User: The target is the 3-hydroxyacyl-ACP dehydratase FabZ from Flavobacteriales.

Target sequence: MQAILESHQIIQILNYRFPFLLIDKITDYKKGTELKAIKAVSMGEPYFAGHFPDFPIMPGVIITEALSQAASLMVALDDLGWEVGMPIPLVERSVIGVLGNTQINFLKSVLPGNLLELAVNVDWRKGAACSISVKASVEGSICAKGKITVMTVDKNKLFL

Starting minibinder: NEEEIEKDKELLEILKGVFRNVLNDPRLSPKQAKAILRQLLEHIEEVIPDIMPELKPDFEELKEEVEEVLAQ

Model: All structures and effects on binding described here are computed predictions, not laboratory measurements.

User: The first trial changes binder Ile14 to Tyr and Asn21 to Trp. What happens?

Model: The pair is predicted to be severely damaging. In the binder's first helix, Ile14 rests against target Trp124, Ala129 and Thr149, while Asn21 hydrogen-bonds to the backbone of target Leu99 and Gly100. The mutant cannot be placed reliably on the target. The large rings may not fit, though neither can be blamed alone. The starting design remains the current lead.

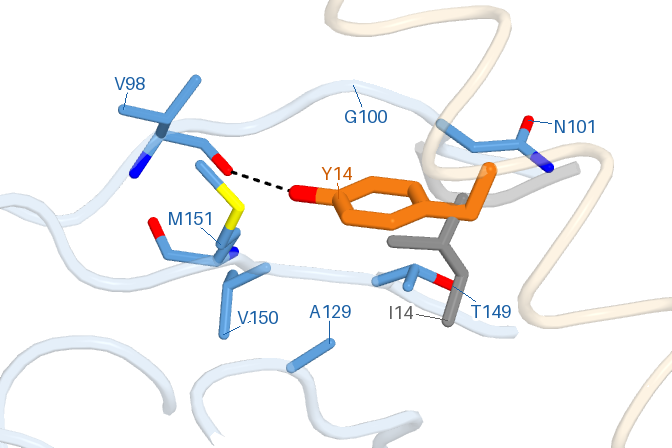
Binder Ile14 to Tyr, with the old side chain gray, the new one orange and target residues, including Ala129 and Thr149, blue. Only one of the repeated predictions is pictured each time, with dashes for its possible hydrogen bonds; only those that persist from model to model count as bonds in the text.

User: What about binder Arg20 to Tyr?

Model: This is expected to hurt. Arg20, in the first helix, hydrogen-bonds to target Asn101, whereas tyrosine finds no lasting partner. The flexible arginine probably reaches that amide more easily than a rigid ring does.

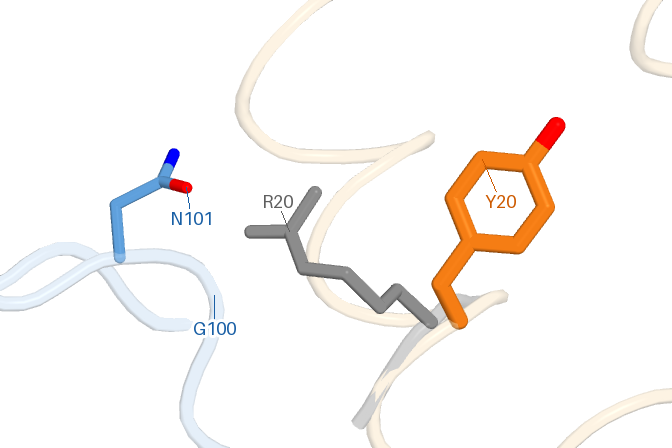
Binder Arg20 to Tyr, with target Gly100 and Asn101.

User: And binder Leu11 to Asp with Ile14 to Leu?

Model: Together they are predicted to be neutral, so neither is kept. Leu11 lies against target Trp124 and Lys126; aspartate still meets the tryptophan and forms a salt bridge with the lysine. Leu14 trades target Trp124 for Val150. Binder His43 also loses its contact with target Ala128 and its hydrogen bond to the Thr152 backbone. Gains and losses may cancel.

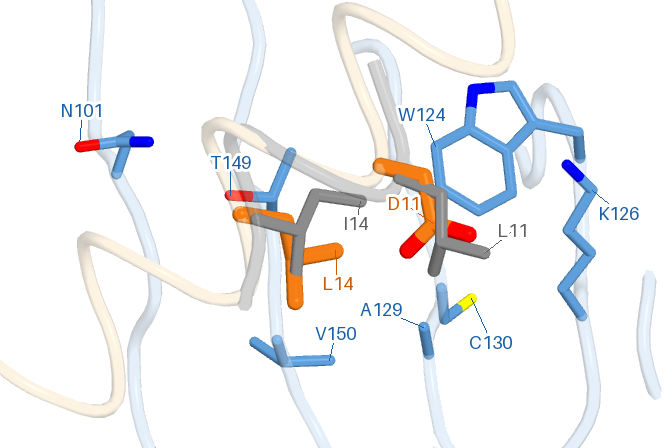
Binder Leu11 to Asp and Ile14 to Leu, with target Trp124, Lys126, Ala129 and Val150.

User: How does binder Glu13 to Gln fare?

Model: It is predicted to be tolerated, without displacing the current lead. Either residue at this first-helix position makes a backbone hydrogen bond with target Asn101, suggesting that the charge matters little. Binder His43 shifts its contacts from target Met151 and Thr152 toward Gly127 and Ala128.

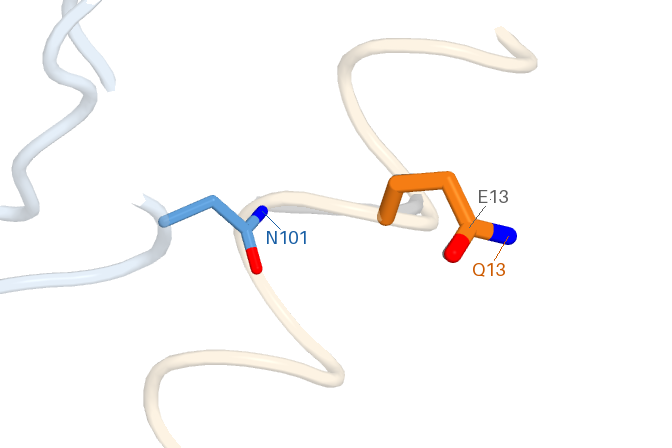
Binder Glu13 to Gln, beside target Asn101.

User: In the binder's second helix, what does Ile36 to Trp do?

Model: The modelled interface deteriorates sharply. Ile36 sits against the hydrophobic Val98 and Leu158 of the target, and with tryptophan no dependable binding arrangement emerges. Its fused rings may be too broad for this spot.

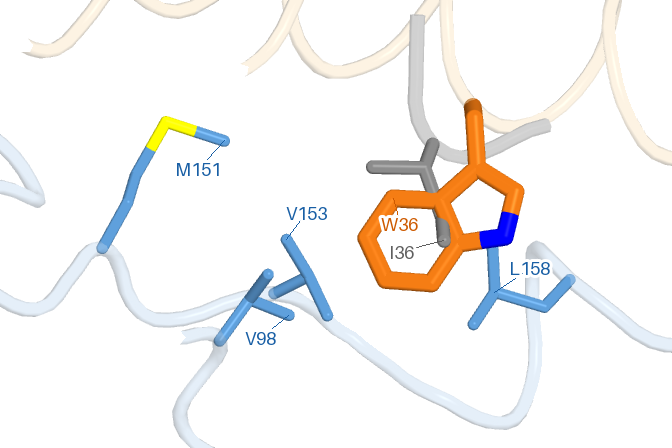
Binder Ile36 to Trp, with target Val98, Met151, Val153 and Leu158.

User: What if binder Ile14 to Leu is made alone?

Model: It is predicted to be beneficial and becomes the current lead. Leucine keeps target Ala129 and Thr149 and exchanges Trp124 for Val150. Elsewhere, binder Val47 meets target Lys126, and binder His43 loses its bond to the target's Thr152 backbone. Branching farther from the main chain may fit these target strands better, and leucine generally favors helices. This suggests that Asp11 offsets the benefit in the earlier pair.

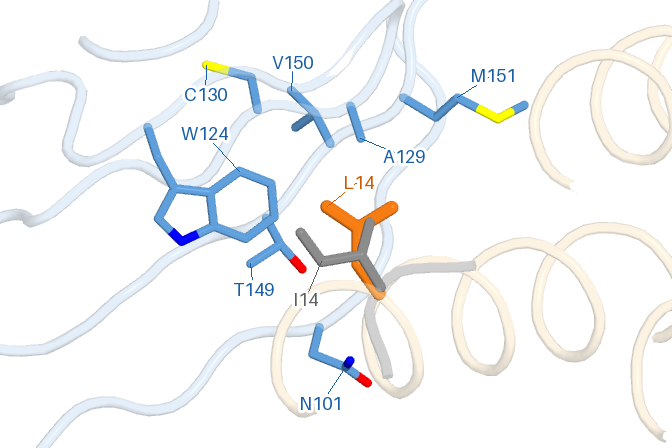
Binder Ile14 to Leu, with target Trp124, Ala129, Thr149 and Val150.

User: What comes of binder Glu6 to Arg with Lys7 to Ile?

Model: This design is expected to be a stronger binder, and both mutations carry forward. Early in the first helix, Glu6 has no stable partner and Lys7 only grazes target Trp124. Arg6 forms a salt bridge with target Asp123, although near the similarly charged Lys147, while Ile7 settles against target Trp124 and Lys126. Binder Lys31 gains a hydrogen bond to the target's Leu160 backbone, and binder Val47 leaves target Lys126. Either mutation, or both, could supply the benefit.

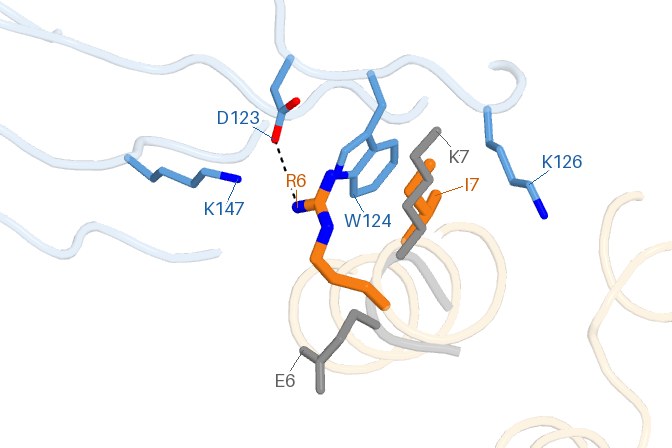
Binder Glu6 to Arg and Lys7 to Ile, with target Asp123, Trp124, Lys126 and Lys147.

User: And binder Ile36 to Thr with Leu40 to Met?

Model: The combination is predicted to be deleterious. Ile36 leans on target Leu158, whereas the smaller, more polar threonine only brushes Val98, Val153 and Leu158. Met40, in the same helix, preserves leucine's contact with target Met151, and binder Ile7 loses target Lys126. Looser hydrophobic packing is a plausible cause, but neither mutation is isolated.

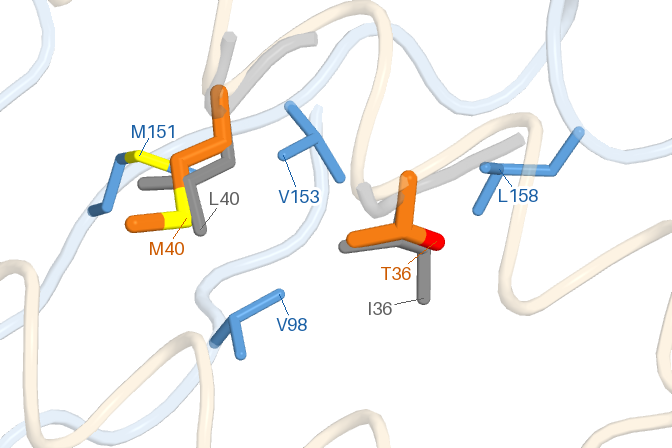
Binder Ile36 to Thr and Leu40 to Met, with target Val98, Met151, Val153 and Leu158.

User: What does binder Gln32 to Met do?

Model: The modelled interface holds about level, and the current lead stays. Methionine turns a glancing second-helix contact with target Leu158 into closer packing. However, binder Ile36 loses that same leucine and binder Ile7 loses target Lys126, so packing seems merely redistributed.

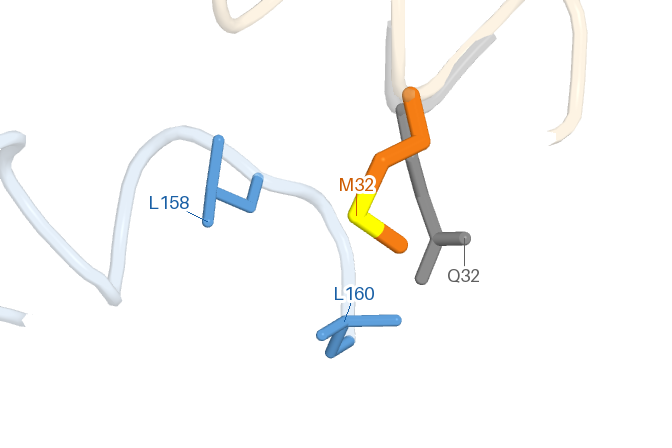
Binder Gln32 to Met, with target Leu158 and Leu160.

User: How about binder Ala35 to Phe?

Model: The mutant is expected to be a weaker binder. Ala35, in the second helix, touches target Leu158, and phenylalanine also reaches Asp154 and Lys157. Yet binder Lys31 loses its bond to target Leu160, and binder Ile7 loses target Lys126. The ring may nudge the binder out of position despite touching more of the target.

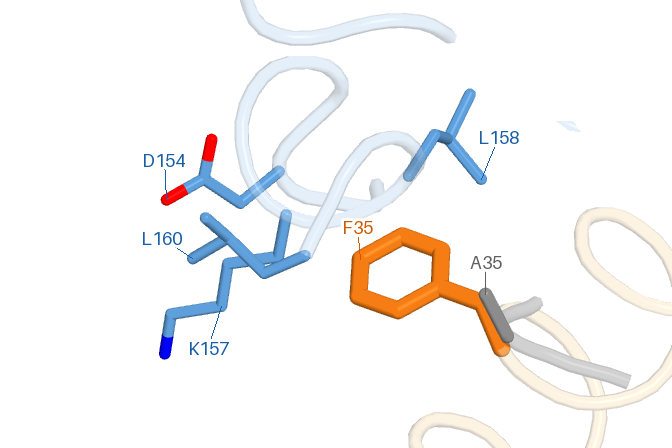
Binder Ala35 to Phe, with target Asp154, Lys157 and Leu158.

User: What happens with binder Leu40 to Ile and His43 to Met?

Model: These second-helix mutations are expected to hurt. Ile40 retains target Met151. His43 lies against target Ala128 and Ala129 and hydrogen-bonds to the backbone of Lys126 and Ala128; methionine adds contact with Gly127 and Met151 but forfeits those bonds. Binder Glu3 also approaches the like-charged target Asp123, and binder Ile7 loses target Lys126. The lost bonds or isoleucine's different branching could contribute.

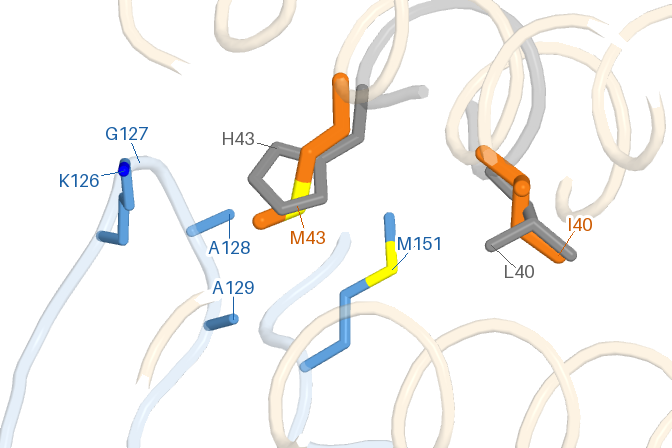
Binder Leu40 to Ile and His43 to Met, with target Lys126, Ala128, Ala129 and Met151.

User: And binder His43 to Glu?

Model: It is predicted to be neutral and is not adopted. Glutamate keeps the hydrogen bond to the target's Ala128 backbone, loses the one to Lys126, and lies along Gly127, Ala128 and Met151. Binder Ile7 again loses target Lys126. Retaining a backbone bond may let glutamate stand in for histidine.

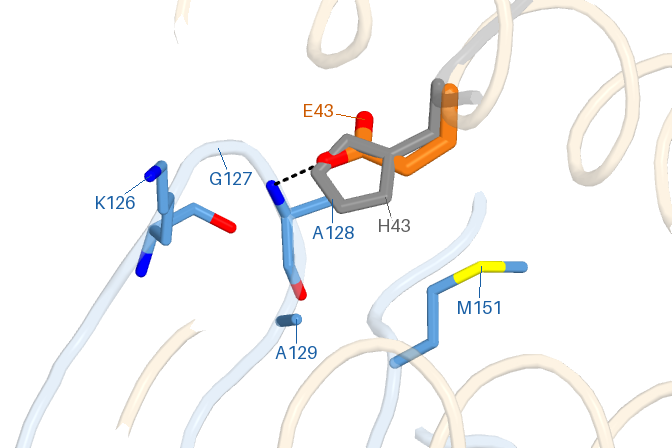
Binder His43 to Glu, with target Gly127, Ala128 and Met151.

User: What is the effect of binder Lys31 to Ile?

Model: The mutation is predicted to be tolerated, leaving the current lead unchanged. Lys31, in the second helix, rests on the target's terminal Leu160 and bonds to its backbone, while isoleucine hardly reaches it. That peripheral contact appears dispensable.

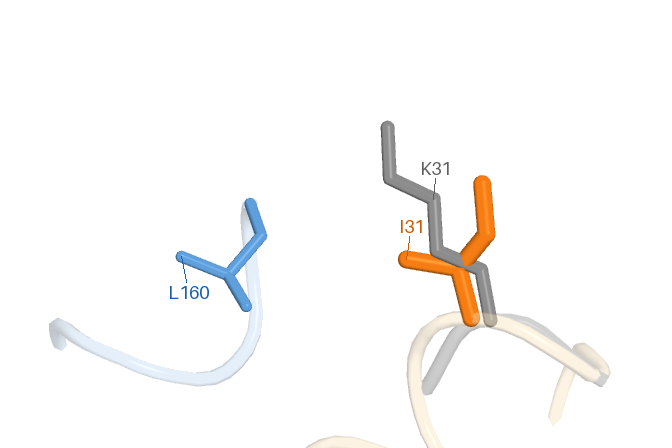
Binder Lys31 to Ile, beside target Leu160.

User: What about binder Gly17 to Ser with Asn21 to Leu?

Model: This pair is predicted to be strongly deleterious. Gly17, in the first helix, only skims target Leu99, Gly100 and Asn101; serine presses against Gly100 and hydrogen-bonds to Asn101. Leucine's side chain cannot reproduce Asn21's bonds to the target backbone and makes only faint contact with Val98 and Leu99. Binder Glu13 also loses its backbone bond with target Asn101. Lost hydrogen bonding, crowding by serine, or both may be responsible.

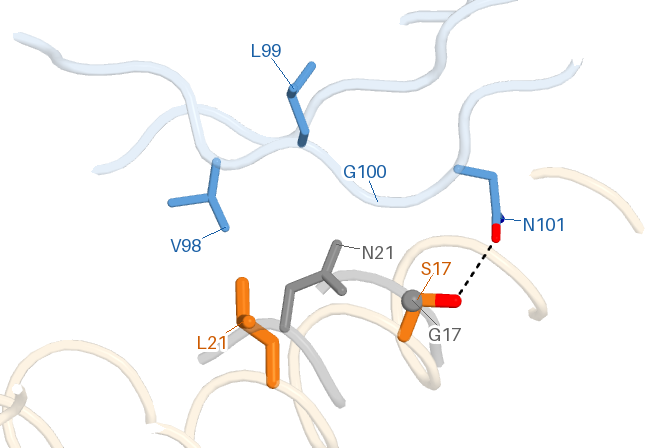
Binder Gly17 to Ser and Asn21 to Leu, with target Val98, Leu99, Gly100 and Asn101.

User: How does binder Asp8 to Ser turn out?

Model: It is expected neither to help nor to hurt, so Asp8 stays. This first-helix aspartate forms a salt bridge with target Lys126, and serine has no consistent contact. The bridge seems to add little, perhaps because water competes for both charges.

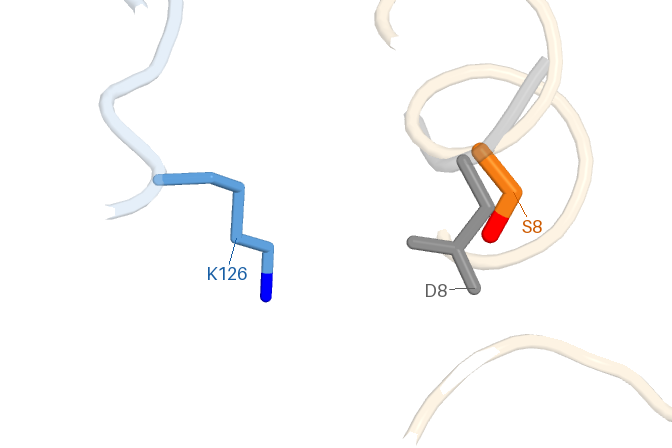
Binder Asp8 to Ser, beside target Lys126.

User: And binder Asp8 to Ala with Ile36 to Tyr?

Model: The pair is predicted to be neutral and is not carried forward. Alanine gives up the bridge to target Lys126, while tyrosine extends isoleucine's contact with target Leu158 to Val98 and Val153. Binder position 36 can apparently hold some aromatic rings, although the mutations could mask each other's effects.

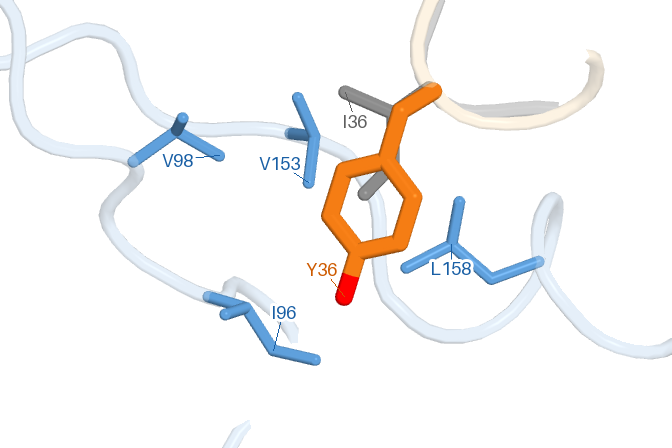
Binder Ile36 to Tyr, with target Val98, Val153 and Leu158.

User: What does binder Leu14 to Gln do?

Model: The modelled interface deteriorates greatly. Glutamine still touches target Ala129 and Thr149, but replaces leucine's packing against Val150 with hydrogen bonds to the Cys130 and Val150 backbone. Target Lys126 gains a backbone bond with binder Asp50 and loses binder Ile7. The new bonds probably fail to repay the cost of taking a polar amide out of water.

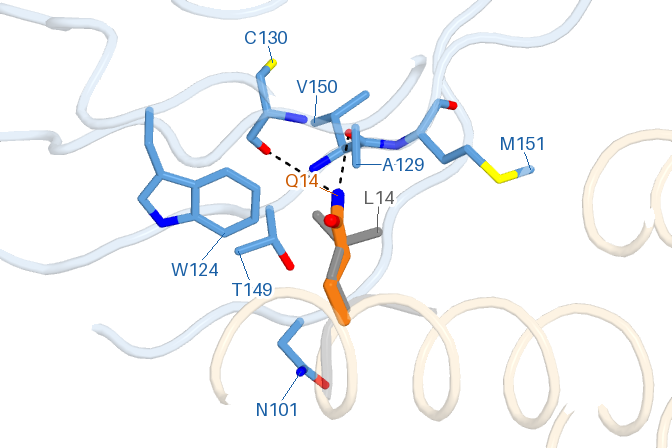
Binder Leu14 to Gln, with target Ala129, Cys130, Thr149 and Val150.

User: How about binder Leu11 to Val?

Model: It is predicted to be damaging. Valine touches target Trp124 and Lys126 just as leucine does, so its own contacts do not explain the result. Among other shifts, binder Arg6 loses its bridge to target Asp123 and binder Ile7 loses target Lys126. The shorter side chain may alter how the helix sits.

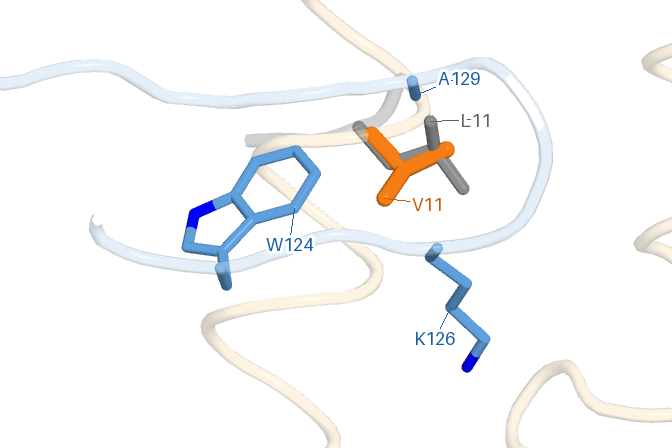
Binder Leu11 to Val, with target Trp124, Lys126 and Ala129.

User: And binder His43 to Tyr?

Model: This is predicted to be advantageous and becomes the current lead. Tyrosine keeps histidine's hydrogen bond to the target's Lys126 backbone, loses the one to Ala128, and spreads its packing from Ala128 and Ala129 to Lys126 and Met151. Binder Leu11 no longer touches target Lys126. A broader ring that can still hydrogen-bond probably suits this loop and its neighboring strands.

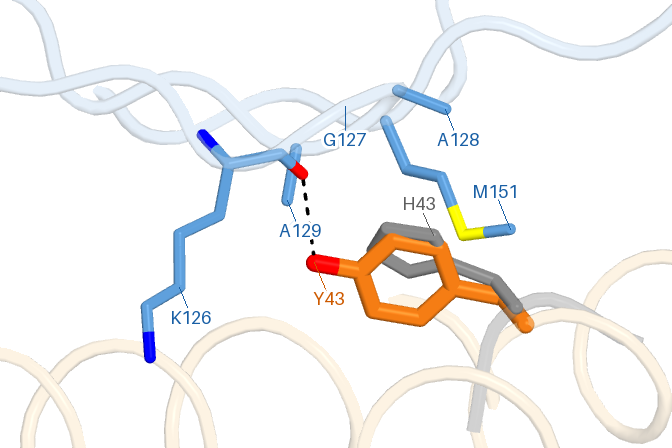
Binder His43 to Tyr, with target Lys126, Ala128, Ala129 and Met151.

User: Which design is best overall?

Model: The binder carrying Glu6 to Arg, Lys7 to Ile, Ile14 to Leu and His43 to Tyr. It is expected to be a much stronger binder than the starting design, and its interface is confidently predicted.

Final sequence: NEEEIRIDKELLELLKGVFRNVLNDPRLSPKQAKAILRQLLEYIEEVIPDIMPELKPDFEELKEEVEEVLAQ

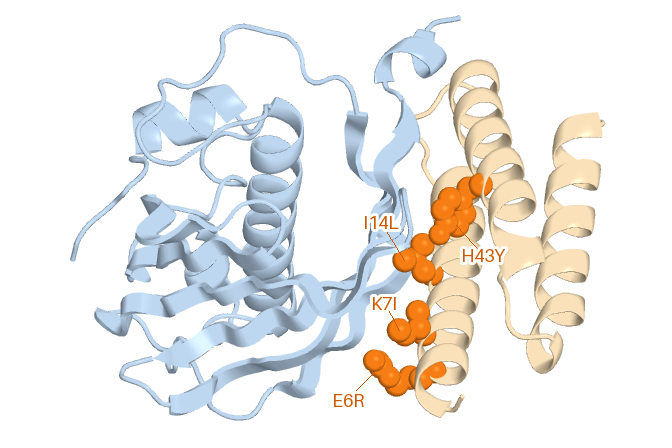
The whole final complex, with the target pale blue, the binder pale orange and side chains that differ from the start as orange spheres.

User: What does this target want from a binder?

Model: The predictions favor hydrophobic packing against the target's strands, bordered by hydrogen bonds. In the binder's first helix, that means Leu14 against target Ala129, Thr149 and Val150, Leu11 against target Trp124, and Arg20 reaching target Asn101. Binder Arg6 and Ile7 are favored as a pair, as is keeping Gly17 with the backbone-bonding Asn21.

In the second helix, they favor a small Ala35 and a hydrophobic Ile36 at target Leu158, Leu40 at target Met151, and Tyr43 combining an aromatic surface with a bond to the target backbone. Binder positions 8, 13, 31 and 32 appear more forgiving.

They disfavor glutamine at binder position 14, valine at 11, tyrosine at 20, phenylalanine at 35 and tryptophan at 36. Added contacts alone do not ensure better predicted binding, particularly when they bring a polar group into a hydrophobic site or displace existing interactions.